# Recognition of a GreA/GreB-type domain by a minibinder

The target was a transcription elongation factor GreA/GreB C-terminal domain-containing protein, possibly a single domain of it. Its site combined a helical surface bearing aromatic and lysine side chains with neighboring strands and loops.

Target sequence: MKYGRLILEKKDFVTLKKLLIFYRYYEDYSHKDALERLSEKIGMAMVEDEMDMPDDVVRLNSQVTVESTYGARKTFQLVPSIQGDINKKTVSVVSMVGANLVGHAVDDLIQFGFPSDVQSFRIVDVAKNHRLSSSFEV

Starting binder, 66 residues: PFPFSEEFLRELTEEIAEMASELGDEELKERLLREADEALRAGDRKRAIQIMFEYFQAVLAKQEQQ

Folding the sequences together gives this model.
Amino acid sequence: MKYGRLILEKKDFVTLKKLLIFYRYYEDYSHKDALERLSEKIGMAMVEDEMDMPDDVVRLNSQVTVESTYGARKTFQLVPSIQGDINKKTVSVVSMVGANLVGHAVDDLIQFGFPSDVQSFRIVDVAKNHRLSSSFEV
Amino acid sequence: PFPFSEEFLRELTEEIAEMASELGDEELKERLLREADEALRAGDRKRAIQIMFEYFQAVLAKQEQQ
């Protein structure tokens, strides 16, 4: 972990805390462990103002590229809404994958999964969301 | 036991409503405030948190477009 702990922009921190309140009540069994780990990481995170945020940290609405151990790359937008959309190439921050990405940095190795089969991805690129990533100019 | 007091839920509702107002969607804000208040006055805190959850998702979806 490049910075030793999560780094979160102040608005992202507040949004994530609210999401976790709802998820504690509205549980999906498949997400429980990932959300509990995220809650613990948020409790130890560095919370920064927008102007102090590193460029290489995954934020809500960031465009993120990850690389598997086989070299396969995937790019998607990490979104705060509860459901991702494969047609829009979005991944929810409360999903299994998304909960392990927010606040991490480029070059971080992300490991998750069942004790008998841990999956690994490396964050290789992070870009701020802009009009090109969500739609083209009119 | 249900982990959320009525006071906490009312604060959460106001926070989500302010997020809607910052997006310029005063109709969404007004609906949220009315529906959550109706549920809380009825003592139905489970319904209140479901309402807040749905409105929060709607607010977040609008924020994603900015």
């Amino acid at each position: 972990m490049k910075y030793g702990r999560l780094i979160l922009e102040k608005k992202d921190f507040v949004t994530l805390k609210k999401l976790l309140i709802f998820y504690r009540y509205y549980e999906d069994y498949s997400h429980k462990d990932a959300l509990e780990r995220l809650s613990e990481k948020i409790g130890m995170a560095m919370v920064e103002d927008e102007m102090d945020m590193p460029d290489d940290v995954v934020r809500l609405n960031s465009q993120v590229t990850v690389e598997s151990t086989y070299g396969a790359r995937k790019t998607f937008q990490l979104v705060p809404s509860i459901q991702g959309d494969i047609n829009k190439k979005t991944v929810s921050v409360v999903s299994m994958v998304g909960a392990n990405l927010v606040g991490h940095a480029v070059d971080d190795l992300i490991q998750f999964g069942f004790p008998s089969d841990v999956q690994s991805f490396r964050i290789v690129d992070v870009a701020k969301n802009h009009r090109l990533s969500s739609s083209f100019e009119v | 036991p249900f982990p959320f007091s009525e006071e906490f839920l009312r604060e959460l509702t106001e926070e989500i409503a302010e997020m809607a107002s910052e997006l310029g969607d005063e109709e969404l804000k007004e609906r949220l405030l009315r529906e959550a208040d109706e549920a809380l006055r009825a003592g139905d805190r489970k319904r209140a948190i479901q309402i807040m959850f749905e409105y929060f998702q709607a607010v977040l979806a609008k924020q994603e477009q900015q």

All structures and effects on binding were a prediction model's presumably reasonable guesses, and none was measured.

Each mutant was made from the parent, meaning the best design so far. Mutated residues always belong to the binder, and their contact partners to the target.

## The helical face around target F22

The first mutant was E15→S + M52→W + F56→I. E15 had formed a salt bridge with target K18, M52 had rested on F22, and F56 had covered K18, L19 and F22. When it came to these mutations, predicted binding got worse. No reliable complex emerged, perhaps because two side chains around target F22 changed shape at once.

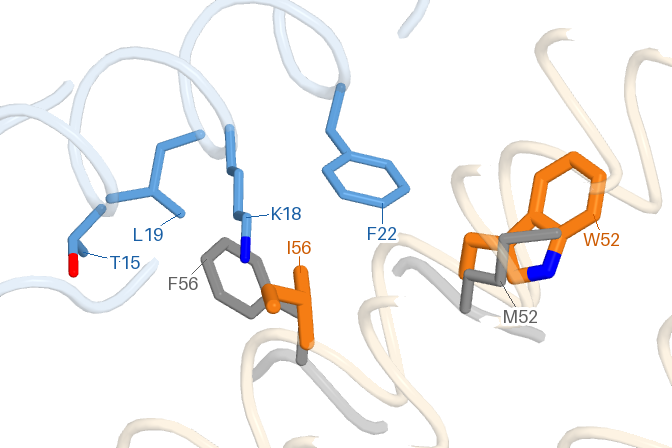
F56→I and M52→W, with old side chains gray and new ones orange, beside target T15, K18, L19 and F22 in blue. These views use one predicted model apiece and draw its polar contacts as dashes; only those that persist from model to model count as bonds in the text.

K46→I + I49→F altered helix 3, where K46 had grazed target Y25 and I49 had met F22 and Y25. The pair likely favored complex formation greatly, and this mutant became the parent. I46 made no lasting contact, whereas F49 spanned target I21, F22, Y25 and Y26, although binder F8 drew back from I21. A broad ring plausibly suited this aromatic patch, but neither mutation was tested alone.

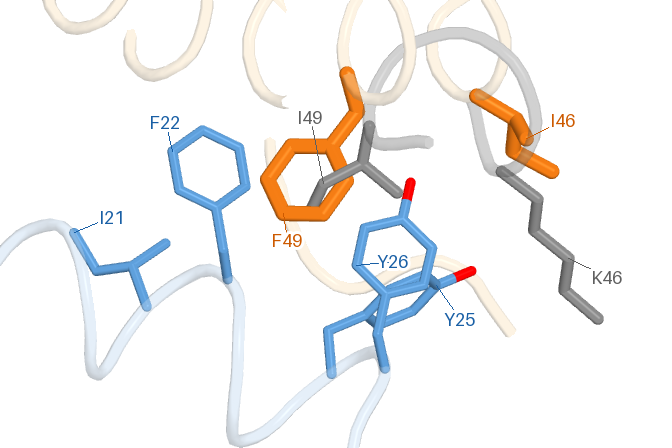
I49→F and K46→I with target I21, F22, Y25 and Y26.

F56→Y + Q57→K + Q63→R + E64→A changed the ring over target K18, L19 and F22, along with Q57 on I82, Q63 near N61, and E64, which touched V79 and hydrogen-bonded to S81. For predicted binding, the set was very harmful. The binder could not be placed with confidence, leaving the cause unresolved.

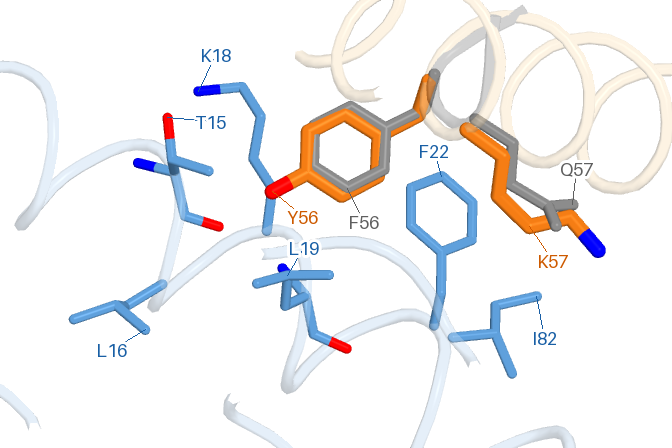
F56→Y and Q57→K, overlaid on the parent's pose, with target T15, L16, K18, L19, F22 and I82.

L12→R + L60→F replaced a helix 1 leucine lying against target K18 and F22 and a helix 3 leucine on P80. With this pair, modelled binding came out far weaker than for the parent. The geometry was uncertain, but arginine may have been repelled by target K18.

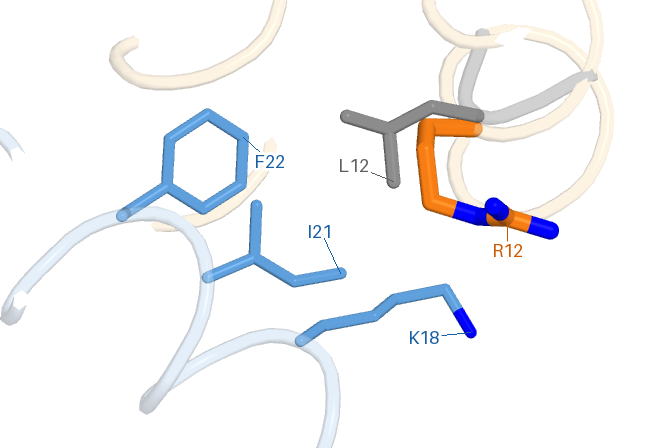
L12→R, overlaid on the parent's pose, with target K18, I21 and F22.

In F8→L + L12→I + F49→V, F8 had brushed target I21, L12 had met K18 and F22, and F49 had covered the aromatic patch. When it came to this trio, computed binding got much worse. No dependable arrangement was found; valine was probably too short to stand in for the ring.

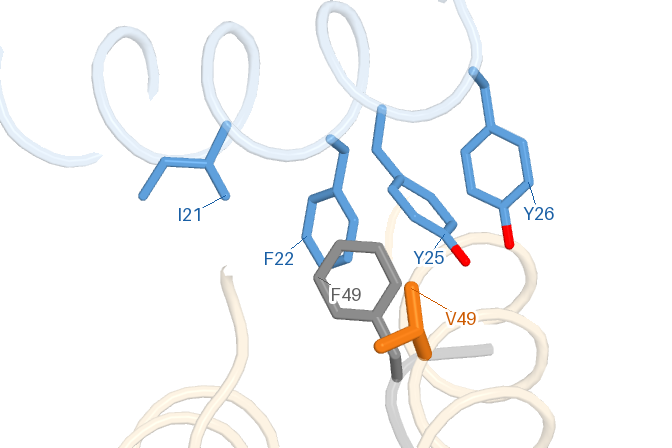
F49→V with target I21, F22, Y25 and Y26.

## The lysines and the rim of the patch

F2→I + E15→S + E22→D + M52→G came next. F2, in the N-terminal loop, had lain on target Y25, E15 had paired with K18, E22 had lacked a steady partner, and M52 had touched F22. The combination likely favored complex formation, and it was carried forward. I2 stayed on Y25, S15 hydrogen-bonded to K18, D22 formed a salt bridge with K11, and G52 scarcely reached F22. Binder F56 gained target T15, while F53 and Q57 left I82 and P3 loosened from Y25. Shorter polar side chains on helix 1 may have fitted the lysines better, though no single mutation could be credited.

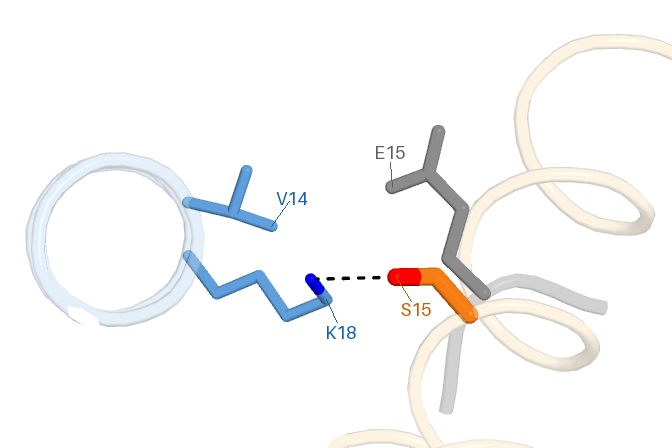
E15→S with target V14 and K18.

Q50→K + G52→M changed two helix 3 residues that had only skimmed target Y26 and F22, respectively. For predicted binding, the pair was inconsequential, and the parent was kept. K50 remained peripheral, M52 settled against F22, and binder F8 regained target I21. The added packing brought no evident benefit.

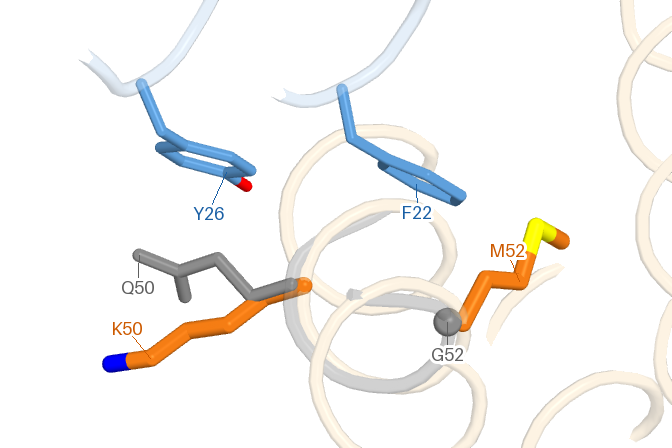
Q50→K and G52→M with target F22 and Y26.

D22→E + Q50→K + G52→M repeated those mutations and lengthened the acid paired with target K11. With these three, computed binding came out about equal to that of the parent, which stayed. M52 again met F22 and E22 kept the salt bridge, suggesting that either acid could serve.

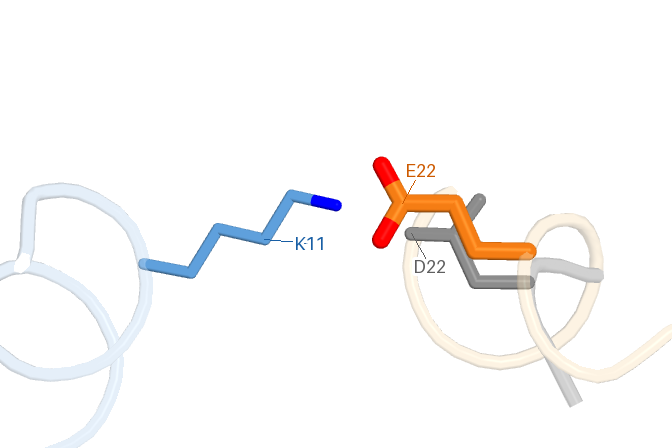
D22→E with target K11.

## The aromatic core and target Y25

In L12→V + F53→I + Q63→E, L12 had leaned on target K18 and F22, F53 had nestled among F22, Y23 and Y26, and Q63 had bordered N61 and P80. When it came to this set, predicted binding got far worse. No convincing complex remained, possibly because two smaller side chains left target F22 poorly covered.

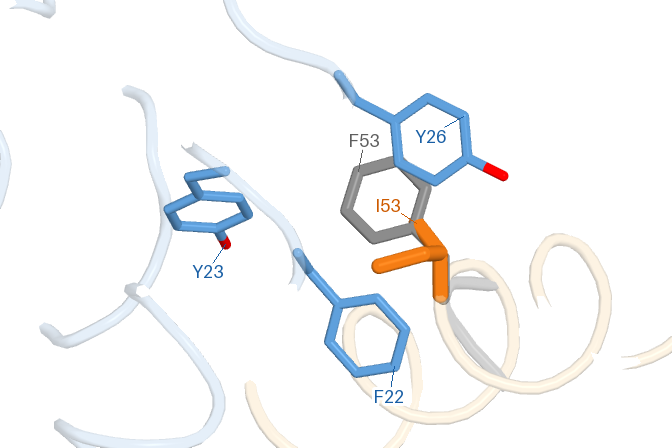
F53→I, overlaid on the parent's pose, with target F22, Y23 and Y26.

I2→L + L12→G + Q50→Y + F53→E altered the same two core residues, plus I2 on target Y25 and Q50 near Y26. It likely disfavored complex formation severely, and the binder's position became uncertain. Glycine removes packing and tends to destabilize helices, and glutamate was presumably costly to bury among aromatic rings.

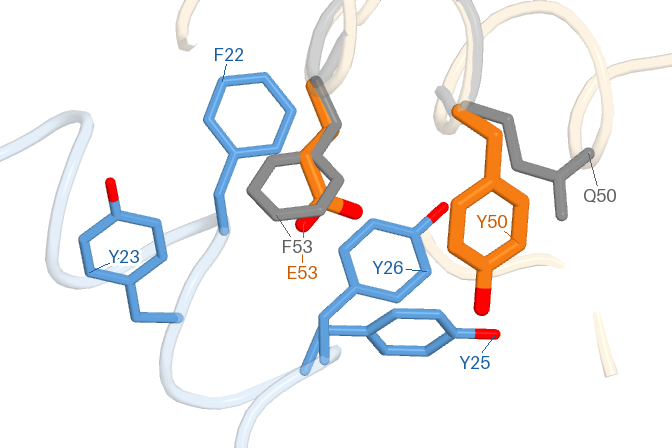
F53→E and Q50→Y, overlaid on the parent's pose, with target F22, Y23, Y25 and Y26.

G52→M + F56→Y changed the glycine near target F22 and the ring seated among T15, K18, L19 and F22. For modelled binding, the pair was very harmful, and no trustworthy structure resulted. Since methionine at 52 had been tolerated, suspicion fell on the tyrosine hydroxyl, which added bulk and polarity to a largely nonpolar contact.

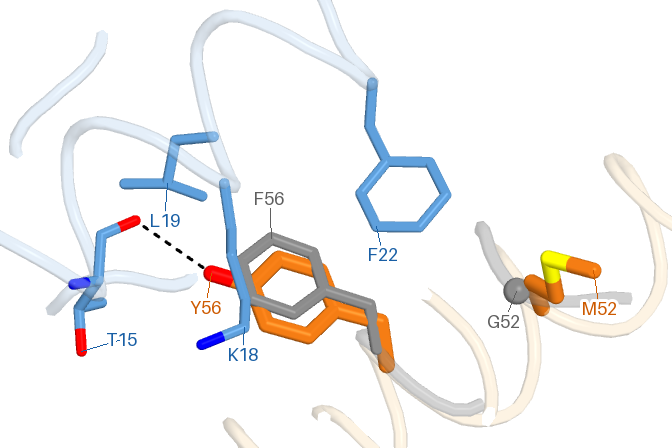
F56→Y and G52→M with target T15, K18, L19 and F22.

F49→W + F56→I + Q66→S replaced the ring on the aromatic patch, the ring over target K18 and L19, and a terminal residue that grazed N129. With these mutations, predicted binding came out far weaker than for the parent. Contacts could not be assigned; tryptophan may have crowded one site, or isoleucine underfilled the other.

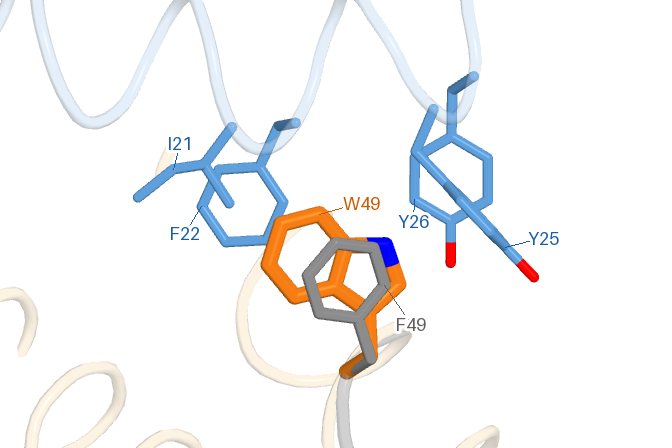
F49→W, overlaid on the parent's pose, with target I21, F22, Y25 and Y26.

I2→F + Q50→K + G52→M changed the loop residue on target Y25 and the two that skimmed Y26 and F22. When it came to this combination, computed binding got better, and the mutant became the parent. F2 lay on Y25, K50 stayed marginal, M52 met F22, and binder F8 returned to target I21. Because Q50→K + G52→M had been neutral by itself, the gain pointed to F2, whose ring probably matched the tyrosine better than isoleucine did.

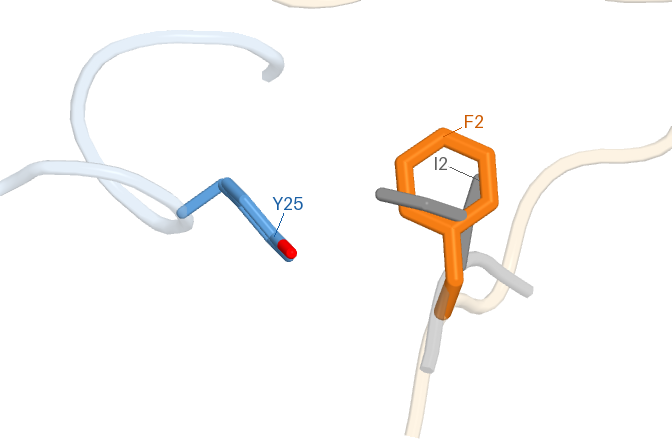
I2→F with target Y25.

## Along helix 3 toward the target's strands

In P3→I + F49→I + F56→Y + L60→P, P3 had brushed target Y25, F49 and F56 had flanked F22, and L60 had rested on P80. The set likely disfavored complex formation strongly. No clear binding mode survived; besides the altered rings, proline may have broken helix 3.

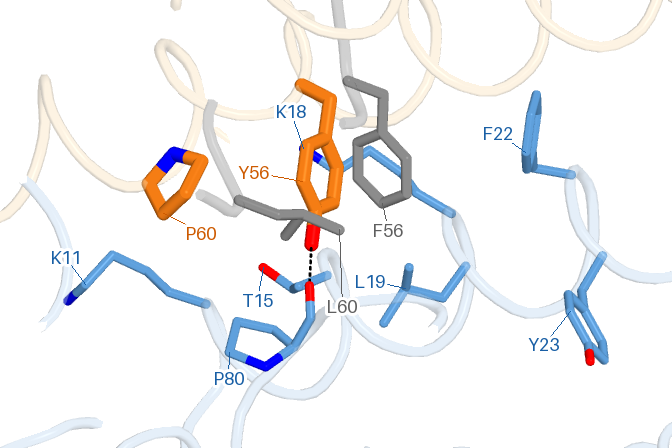
F56→Y and L60→P with target K11, T15, K18, L19, F22, Y23 and P80.

M52→G + F56→Y + E64→A changed two residues on target F22, along with E64, which touched V79 and made a backbone hydrogen bond to Q77. For predicted binding, this was very harmful. Y56 hydrogen-bonded to the backbone of T15, but G52 hardly reached F22 and A64 only grazed N61. Binder F4 replaced F2 on target Y25, and contact with I82 returned, while binder M19 and D22 lost K18 and K11. The gains apparently could not repay the losses.

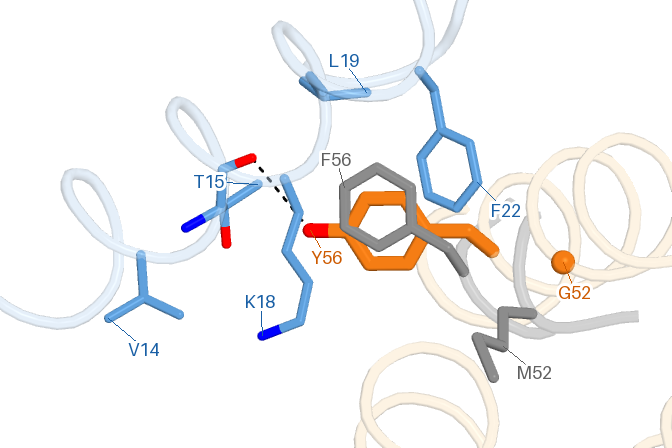
F56→Y and M52→G with target V14, T15, K18, L19 and F22.

S15→D + F56→Y + E64→A repeated two of those mutations and replaced the serine hydrogen-bonded to target K18. With this set, modelled binding came out far weaker than for the parent. D15 formed a salt bridge with K18, but the binder shifted: Y56 lost T15, A64 left Q77 and V79, and binder F8, M19 and D22 lost their partners. One new charge pair seemed unable to compensate for poorer seating.

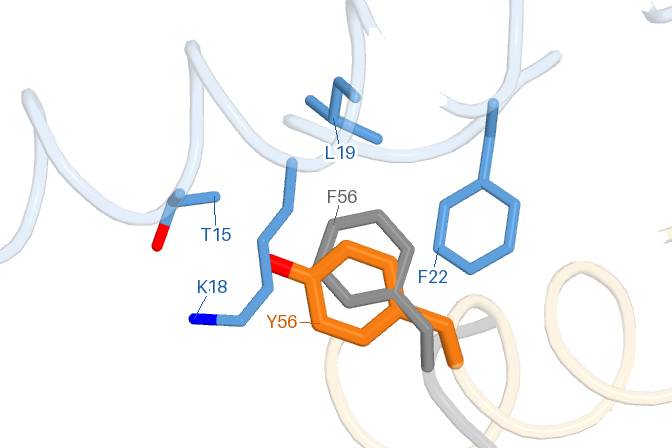
F56→Y with target T15, K18, L19 and F22.

F2→N + F4→Q + M19→Y + E64→R altered the perimeter, where F2 had touched target Y25, F4 had met I21, M19 had leaned on K18, and E64 had engaged Q77 and V79. When it came to these four, computed binding got much worse. The complex was too uncertain to interpret, although losing two nonpolar loop contacts was a plausible cause.

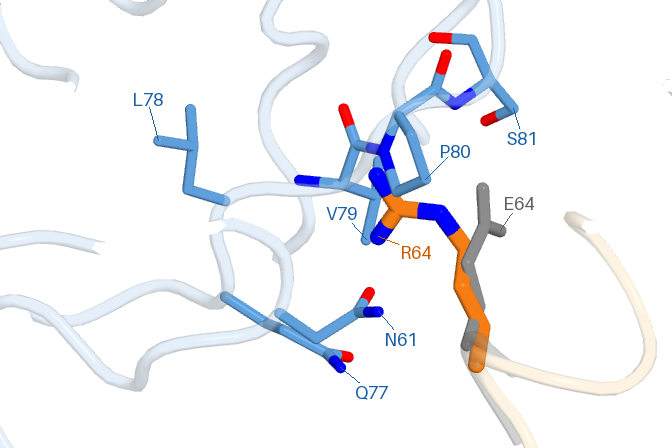
E64→R, overlaid on the parent's pose, with target N61, Q77, L78, V79, P80 and S81.

F49→L + F56→W shrank the side chain over target I21, F22, Y25 and Y26 and enlarged the one among T15, K18, L19 and F22. The pair likely disfavored complex formation greatly. L49 kept only F22 and Y25. W56 retained its partners, but the binder moved, gaining target I82 while losing the K11 salt bridge, the Q77 hydrogen bond and the contact of binder M19 with K18. Reduced coverage at 49 and excess bulk at 56 may both have contributed.

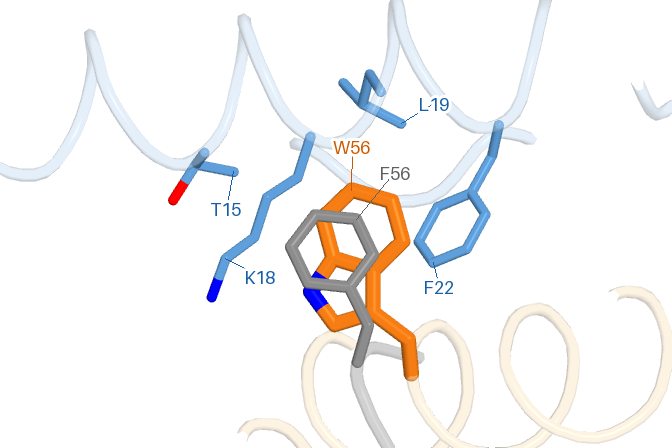
F56→W with target T15, K18, L19 and F22.

## The interface as a whole

The best design was the I2→F + Q50→K + G52→M mutant, predicted to bind far better than the start, in a confidently modelled complex. Its net differences from the start were E15→S + E22→D + K46→I + I49→F + Q50→K.

Final sequence: PFPFSEEFLRELTESIAEMASDLGDEELKERLLREADEALRAGDRIRAFKIMFEYFQAVLAKQEQQ

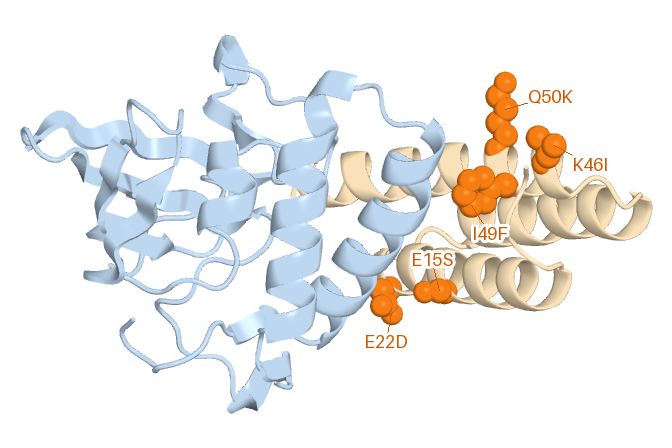
The whole complex, with the target pale blue, the binder pale orange and side chains differing from the start as orange spheres.

The predictions favored a nonpolar enclosure of target F22, built from binder F49, F53 and F56 on helix 3 and L12 and I16 on helix 1. Around it, they favored phenylalanine at 2 against target Y25, with F4 and F8 on I21, and L60 and E64 reaching target P80, V79 and Q77. Serine at 15 and either acid at 22 suited target K18 and K11. Position 50 tolerated glutamine or lysine, and 52 methionine or glycine.

The changes to avoid lay chiefly in the core. Every mutant that replaced L12, F49, F53 or F56 was predicted to bind worse, even with tyrosine at 56, although each also carried other mutations. Shape appeared to matter as much as hydrophobicity, and an extra hydrogen bond or salt bridge did not rescue a disturbed core.